# Designing a minibinder against a CENP-V/GFA domain-containing protein

The target is a CENP-V/GFA domain-containing protein from Pseudomonadota.

Target sequence: MEKKIEGSCLCGNVKISSDGEPQMTAVCHCKSCQKQTGTAFSIVVGVAEHSLQVEGVEFLGEFAGQGDSGSKVSRKFCKNCGSPVFSVLEAFPGAAFIKAGTLEDTSWLAPNMHMWCDASQPWISFPEDIPCFAKNPVSE

Starting binder sequence: NAYRRALVRLARFMIKFIGLSDDDRRRLSEAAERTARAGESGELSDAETMRRLREILREVRRKAAQ

Modelled complex:
Amino acid sequence: MEKKIEGSCLCGNVKISSDGEPQMTAVCHCKSCQKQTGTAFSIVVGVAEHSLQVEGVEFLGEFAGQGDSGSKVSRKFCKNCGSPVFSVLEAFPGAAFIKAGTLEDTSWLAPNMHMWCDASQPWISFPEDIPCFAKNPVSE
Amino acid sequence: NAYRRALVRLARFMIKFIGLSDDDRRRLSEAAERTARAGESGELSDAETMRRLREILREVRRKAAQ
Repeated sequence: MEKKIEGSCLCGNVKISSDGEPQMTAVCHCKSCQKQTGTAFSIVVGVAEHSLQVEGVEFLGEFAGQGDSGSKVSRKFCKNCGSPVFSVLEAFPGAAFIKAGTLEDTSWLAPNMHMWCDASQPWISFPEDIPCFAKNPVSE
Repeated sequence: NAYRRALVRLARFMIKFIGLSDDDRRRLSEAAERTARAGESGELSDAETMRRLREILREVRRKAAQ
């Protein structure tokens, strides 16, 4: 069954969609994600960047910076309501990572990995059958 | 091993979606799939499989640099 990725920011001004199958779902515990979301971690859905369609681009803001690995990260958010929407990472060229909280239907959401677990909040428990990388999966 | 399988998934994702030439995509995909099969069969240890997959991912990043 082909899943259609559709979502929006809190106020609805920024809408996103992708016709690609979600190939990767991950939970990132890095400090930057904690600050960006105001929660203990970020849940992201990886899609091909070229497959991502965005409506309401006049409301789309960007914060360009570095992630906890030092690689460049472009964080897209709604300028009206502040909702983070997706990110593009230098470490994963050609991919876009949609913030799962923007999606309308998450009944299929099943994270495949946890990343930056070294920065995770100490009260979080991890499923035993899902890998928890200390940092990103590509680092040594 | 769940870590090995996760890295295989990441490699497939990146090779499929980044802007590689057709020749590079084919070459790197074949290398990733061979490495994944060797890890699954036990021909390579999980650690060695992951190390090789990471080298492939680094090459993917170098080829896709824009």

All structures and binding changes here are computational predictions, not measurements.

## Round 1

Q: In the binder's first helix, F17 rests against target Q23 and A48. Is a variant with F to V at position 17 predicted to bind worse than the starting design?

A: No, it is predicted to bind far better and becomes the running best. V17 keeps target A48 and trades Q23 for G94 and A95, while binder K16 picks up Q23. A compact, branched side chain probably fits this patch better than a bulky ring.

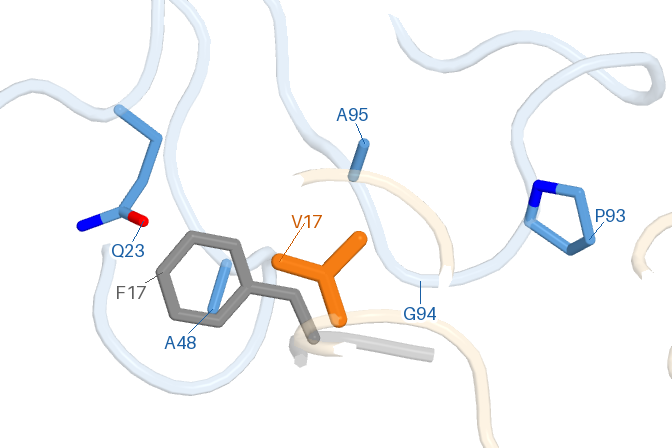
F to V at position 17, with the old side chain gray, the new one orange, and target Q23, A48, G94 and A95 blue. Only one of the repeated predictions is pictured each time, with dashes for its possible hydrogen bonds; the description keeps to bonds found in a majority of the models.

## Round 2

Q: In the binder's third helix, R54 hydrogen-bonds to the target backbone at P137 and V138 and lies against V138 and E140. Is predicted binding diminished by R to K at position 54?

A: No, it is about the same, and the running best keeps R54. Lysine only grazes target P137 and V138, and binder L7 leaves P137. The contacts do not explain why these losses cost so little.

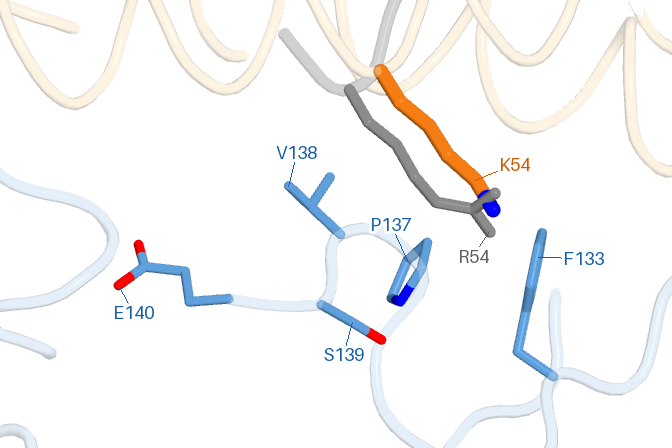
R to K at position 54, beside target P137, V138 and E140.

## Round 3

Q: Binder Y3 covers target P131, C132 and F133 and hydrogen-bonds to the C132 backbone, while I18, in a binder loop, touches target P93. Is weaker binding predicted with Y to F at position 3 and I to P at position 18?

A: Yes, weaker binding is predicted, so neither mutation is kept. F3 has the same neighbors but no hydrogen bond, and P18 meets target H50 and G94 instead of P93. The missing hydroxyl or the stiffer loop could be responsible.

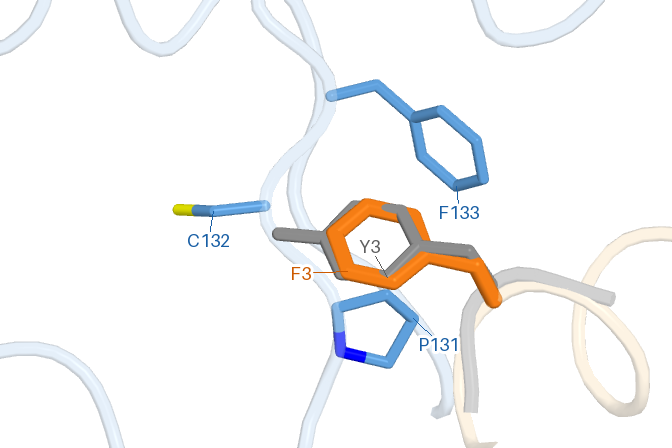
Y to F at position 3, beside target P131, C132 and F133.

## Round 4

Q: Binder A2 touches target P131, and binder V17 sits against target A48, G94 and A95. Would A to Y at position 2 with V to G at position 17 be expected to make a stronger or a weaker candidate?

A: Far weaker, the model suggests, and both are dropped. Y2 adds target D129, I130 and a hydrogen bond to the E128 backbone, but G17 hardly reaches the target. Glycine removes nonpolar packing and can loosen a helix, which may outweigh any gain from tyrosine.

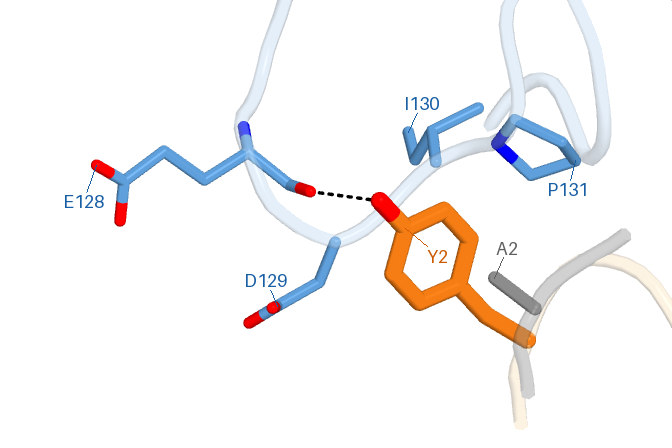
A to Y at position 2, beside target E128 through P131.

## Round 5

Q: Binder R9 touches target N112, and binder F13 spreads across target Q23, M24, G46, V47, A95 and F97. How would predicted binding shift with R to T at position 9 and F to L at position 13?

A: It is predicted to weaken greatly, so the running best stands. T9 meets target M24 instead of N112, and L13 retains only Q23 and M24. Losing the ring's broad reach is a plausible cause, though neither mutation is tested alone.

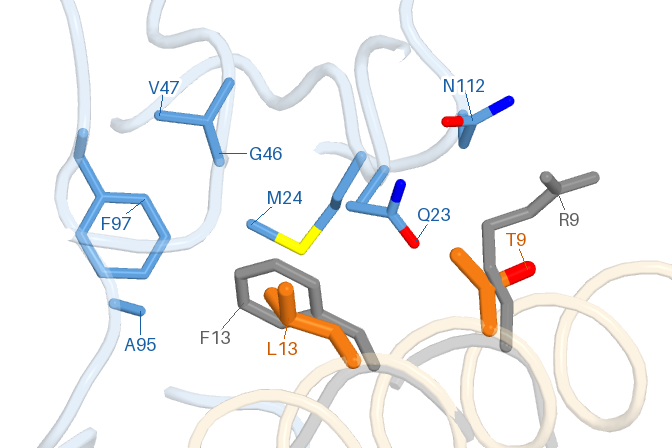
F to L at position 13 and R to T at position 9, with target Q23, M24, F97 and N112.

## Round 6

Q: Binder F13 spans the target patch that includes Q23, V47 and F97. Is predicted binding enhanced by F to V at position 13 alone?

A: No, it is diminished in the model, and F13 stays. V13 reaches only target Q23. In this design, valine seems too short to replace the ring's nonpolar contacts.

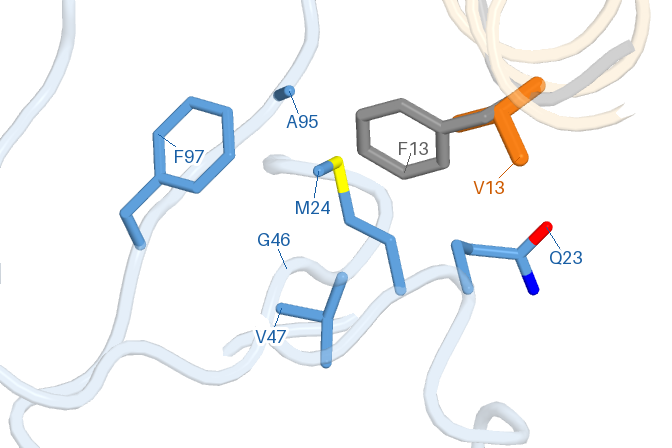
F to V at position 13, with target Q23, M24, V47 and F97.

## Round 7

Q: Binder A2 and I18 touch target P131 and P93, respectively. Is a variant with A to K at position 2 and I to A at position 18 predicted to bind worse than the running best?

A: No, it is predicted to bind far better, and both mutations carry forward. K2 adds target D129 and I130 and hydrogen-bonds to the E128 backbone. A18 only skims target P93 and G94, while binder M14 gains P93. Lysine may suit the acidic stretch and alanine may relieve crowding, but their contributions cannot be separated.

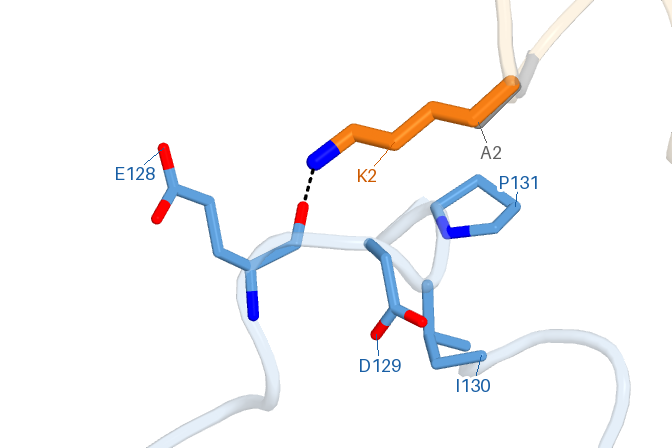
A to K at position 2, beside target E128 through P131.

## Round 8

Q: Binder K16, late in the first helix, only brushes target Q23. Is predicted binding diminished by K to Y at position 16?

A: No, it is essentially unchanged, and K16 stays. Y16 and binder F13 gain target P22, while F13 loses target F97 and binder M14 loses target P93. The gains and losses may cancel.

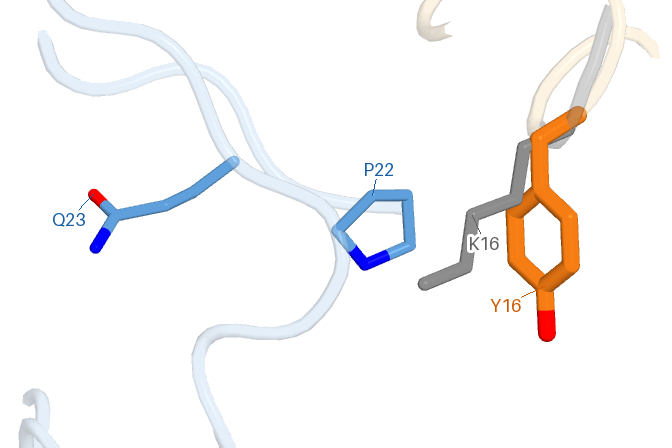
K to Y at position 16, beside target P22 and Q23.

## Round 9

Q: Binder K16 makes glancing contact with target Q23, as binder A18 does with target P93 and G94. Is weaker binding expected with K to L at position 16 and A to K at position 18?

A: Yes, far weaker binding is predicted, and neither is kept. L16 has no lasting target contact, and K18 leans on target P93, which binder M14 loses. A long, charged side chain may fit poorly in this loop, although leucine could share the blame.

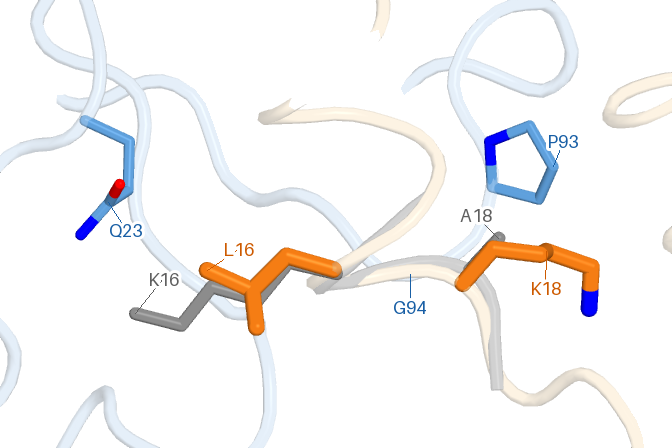
A to K at position 18 and K to L at position 16, with target Q23, P93 and G94.

## Round 10

Q: Binder K2 hydrogen-bonds to the target's E128 backbone and lies along D129 through P131, while binder A18 skims target P93 and G94. Would K to R at position 2 with A to G at position 18 be expected to make a stronger or a weaker candidate?

A: Weaker, by prediction, so both are dropped. R2 reproduces lysine's contacts, and G18 only grazes target P93. Since arginine also preserves the charge, a more flexible loop lacking alanine's methyl group is the likelier cause.

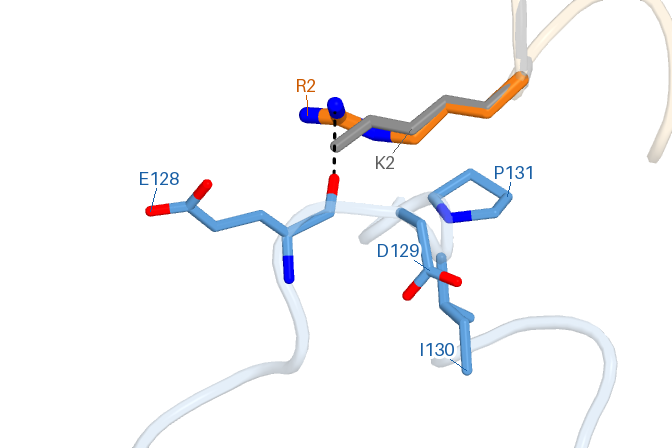
K to R at position 2, beside target E128 through P131.

## Round 11

Q: Binder K2 engages target E128 through P131, and binder V17 meets target A48, G94 and A95. How would predicted binding shift with K to D at position 2 and V to K at position 17?

A: It is predicted to weaken sharply, and neither is kept. The model cannot place this binder reliably, so its contacts are unknown. Aspartate may repel target E128 and D129, and lysine may bring a charge into a nonpolar patch.

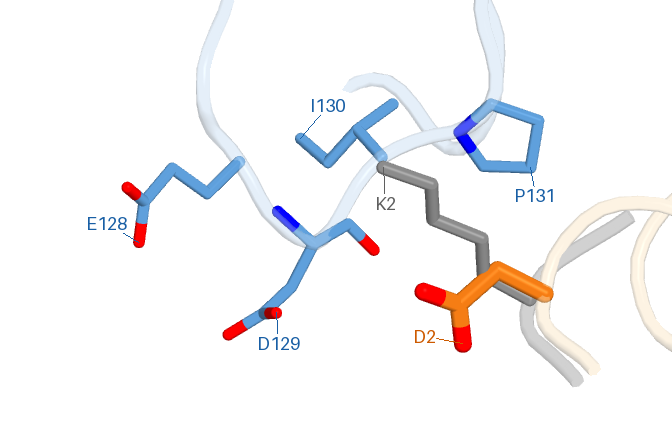
K to D at position 2, with target E128 through P131.

## Round 12

Q: Binder F13 covers target M24, G46, V47, A95 and F97, while G19, in the binder loop, has no consistent target contact. Is predicted binding enhanced by F to V at position 13 with G to P at position 19?

A: Yes, it is enhanced in the model, and this becomes the running best. V13 touches target Q23 and F92, and P19 meets target P93. Binder L10 gains target M113, and binder K16 hydrogen-bonds to Q23. Valine alone is unfavorable in round 6, so proline may supply the gain by steadying the loop. However, positions 2 and 18 also differ between these rounds.

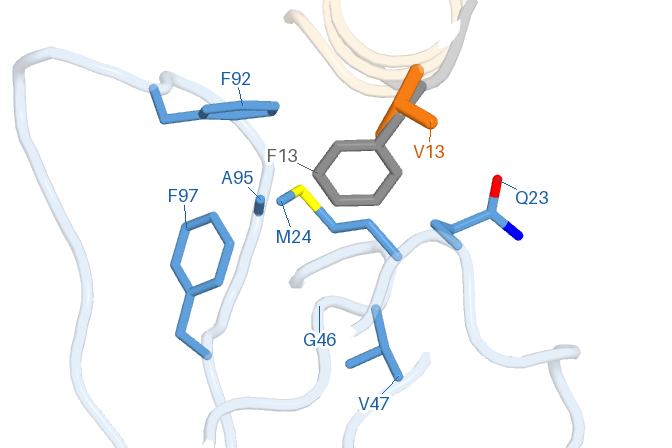
F to V at position 13, with target Q23, M24, F92 and F97.

## Round 13

Q: Binder K16 now hydrogen-bonds to target Q23, and binder A18 lightly touches target P93 and G94. Is a variant with K to Y at position 16 and A to R at position 18 predicted to bind worse than the running best?

A: Yes, the prediction is far worse, and both are dropped. Y16 touches Q23 without the hydrogen bond, and R18 contacts P93 while binder P19 loses it. As in round 9, a long, positive residue may disturb the loop, and the lost bond could add to the cost.

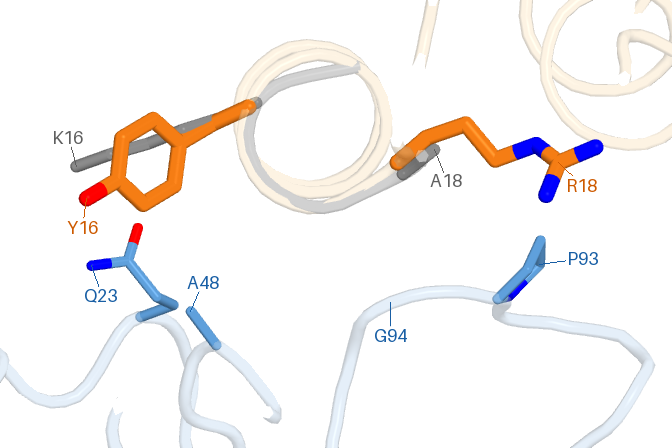
K to Y at position 16 and A to R at position 18, with target Q23, A48, P93 and G94.

## Round 14

Q: Binder R9 now only just reaches target N112. Is predicted binding diminished by R to Q at position 9?

A: No, it is comparable, and R9 stays. Q9 makes the same faint contact, suggesting that arginine's charge contributes little here.

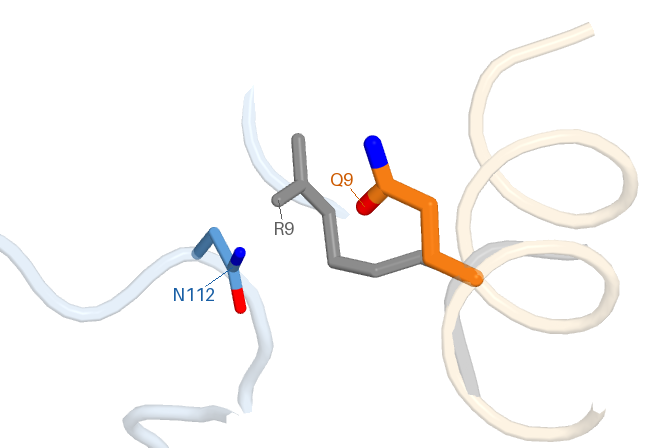
R to Q at position 9, beside target N112.

## Round 15

Q: In the binder's third helix, R54 hydrogen-bonds to the target backbone at P137, V138 and E140, and A64 touches target P93. Is weaker binding predicted with R to E at position 54 and A to R at position 64?

A: Yes, weaker binding is predicted, so the running best stands. E54 touches target V138 without those bonds, while R64 still meets P93. Glutamate cannot donate hydrogen bonds to backbone carbonyls, but lysine loses such bonds at little predicted cost in round 2. Repulsion from target E140, or the bulk of binder R64, may therefore matter more.

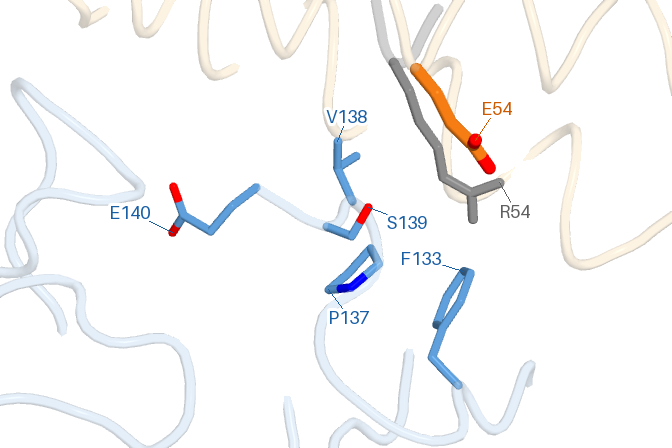
R to E at position 54, beside target P137, V138 and E140.

## Round 16

Q: Binder A18 sits at the fringe of target P93 and G94. Would A to V at position 18 be expected to make a stronger or a weaker candidate?

A: Weaker, the model suggests, and A18 stays. V18 presses against target F92 and P93, but binder L10, V17 and A64 lose target M113, A95 and P93, respectively. Even modest extra bulk here seems to shift the rest of the interface.

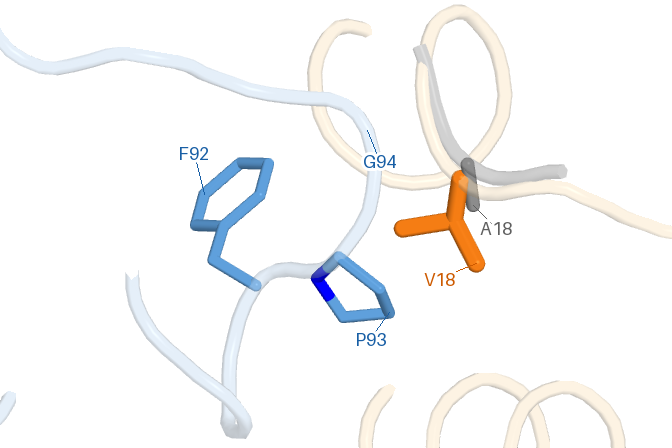
A to V at position 18, beside target F92, P93 and G94.

## Round 17

Q: Binder K2 engages target E128 through P131, and binder A6 touches target P131 and F133. How would predicted binding shift with K to F at position 2 and A to M at position 6?

A: It is predicted to stay about level, and neither is kept. F2 loses target I130 and the hydrogen bond to E128, while M6 adds target N112 and M113. Methionine's longer reach may offset the loss of lysine, or both effects may be small.

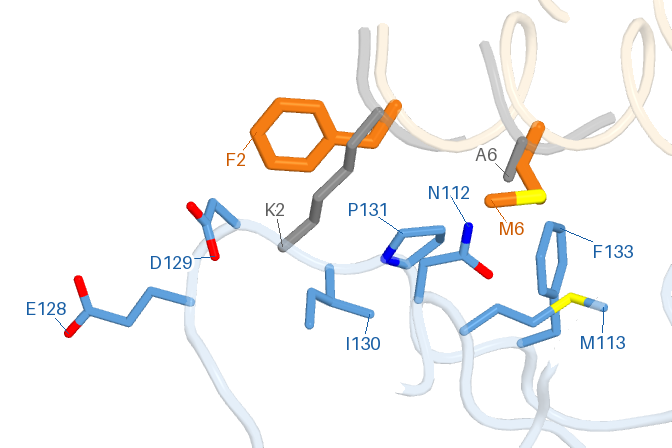
K to F at position 2 and A to M at position 6, with target N112, M113, E128, P131 and F133.

## Round 18

Q: R61, in the binder's third helix, lies against target A91 and P93. Is predicted binding enhanced by R to M at position 61?

A: No, it is diminished in the model, and R61 stays. M61 retains only A91, and binder V13 and V17 lose target F92. Arginine's length may help seat the binder against this target loop.

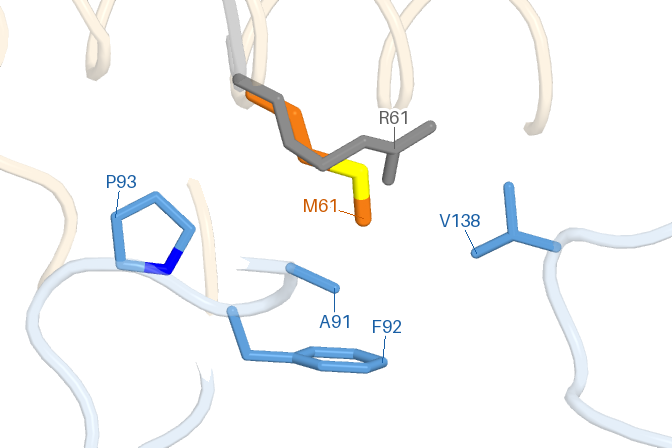
R to M at position 61, with target A91, F92 and P93.

## Round 19

Q: Binder R9 grazes target N112, and binder V13 touches target Q23 and F92. Is a variant with R to N at position 9 and V to P at position 13 predicted to bind worse than the running best?

A: Yes, the prediction is worse, and neither is kept. N9 makes no stable target contact, P13 retains only Q23, and binder K16 loses its hold on Q23. Proline lacks the backbone hydrogen that a helix relies on, so local distortion is a likely cause.

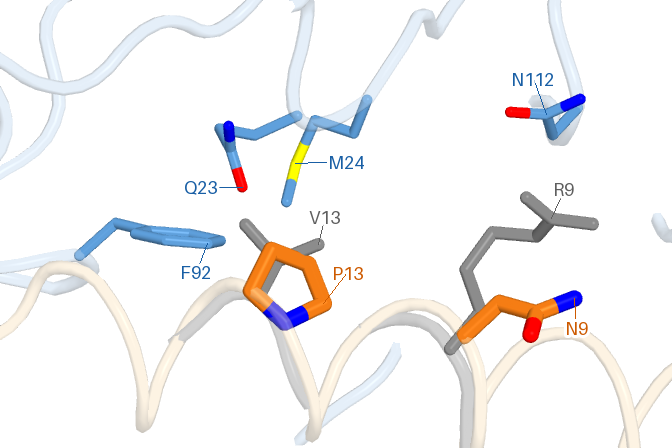
V to P at position 13 and R to N at position 9, with target Q23, M24, F92 and N112.

## The overall best design

The round 12 design ranks highest, with a confidently modelled interface and far better predicted binding than the start. It differs from the start at binder K2, V13, V17, A18 and P19.

Final binder sequence: NKYRRALVRLARVMIKVAPLSDDDRRRLSEAAERTARAGESGELSDAETMRRLREILREVRRKAAQ

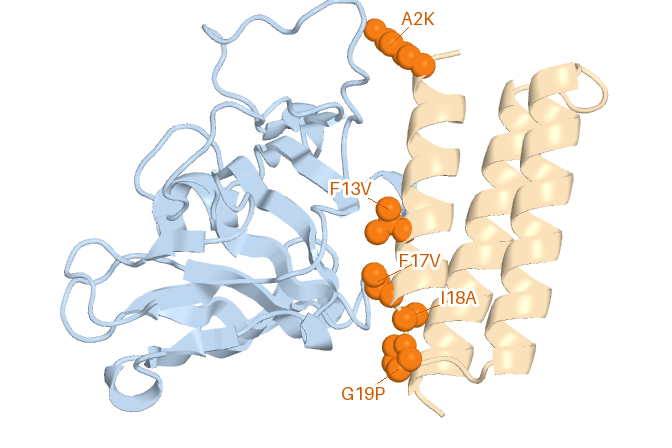
The final complex, with the target pale blue, the binder pale orange and the side chains that differ from the start as orange spheres.

## What this target wants from a binder

The predictions favor a first helix with a mostly nonpolar contact face. Binder A6, L7, L10 and M14 together cover target F92, M113, P131, F133 and P137, and a compact V17 fits against target A48, G94 and A95. Binder K2 and Y3 add hydrogen bonds to the target backbone, and binder K16 bonds to target Q23. Position 13 depends on context: phenylalanine outranks valine in a direct comparison, yet the best design pairs valine with P19.

In the binder loop, the predictions favor a small alanine at 18 followed by proline against target P93. In the third helix, they favor arginine over methionine at 61 and accept arginine or lysine at 54. Position 9 tolerates glutamine.

The predictions argue against bulk at 18 and phenylalanine at 17. With less certainty, because these mutations come in pairs, they also disfavor acidic residues at 2 and 54, phenylalanine at 3, leucine or proline at 13, glycine or lysine at 17, and glycine or proline at 18.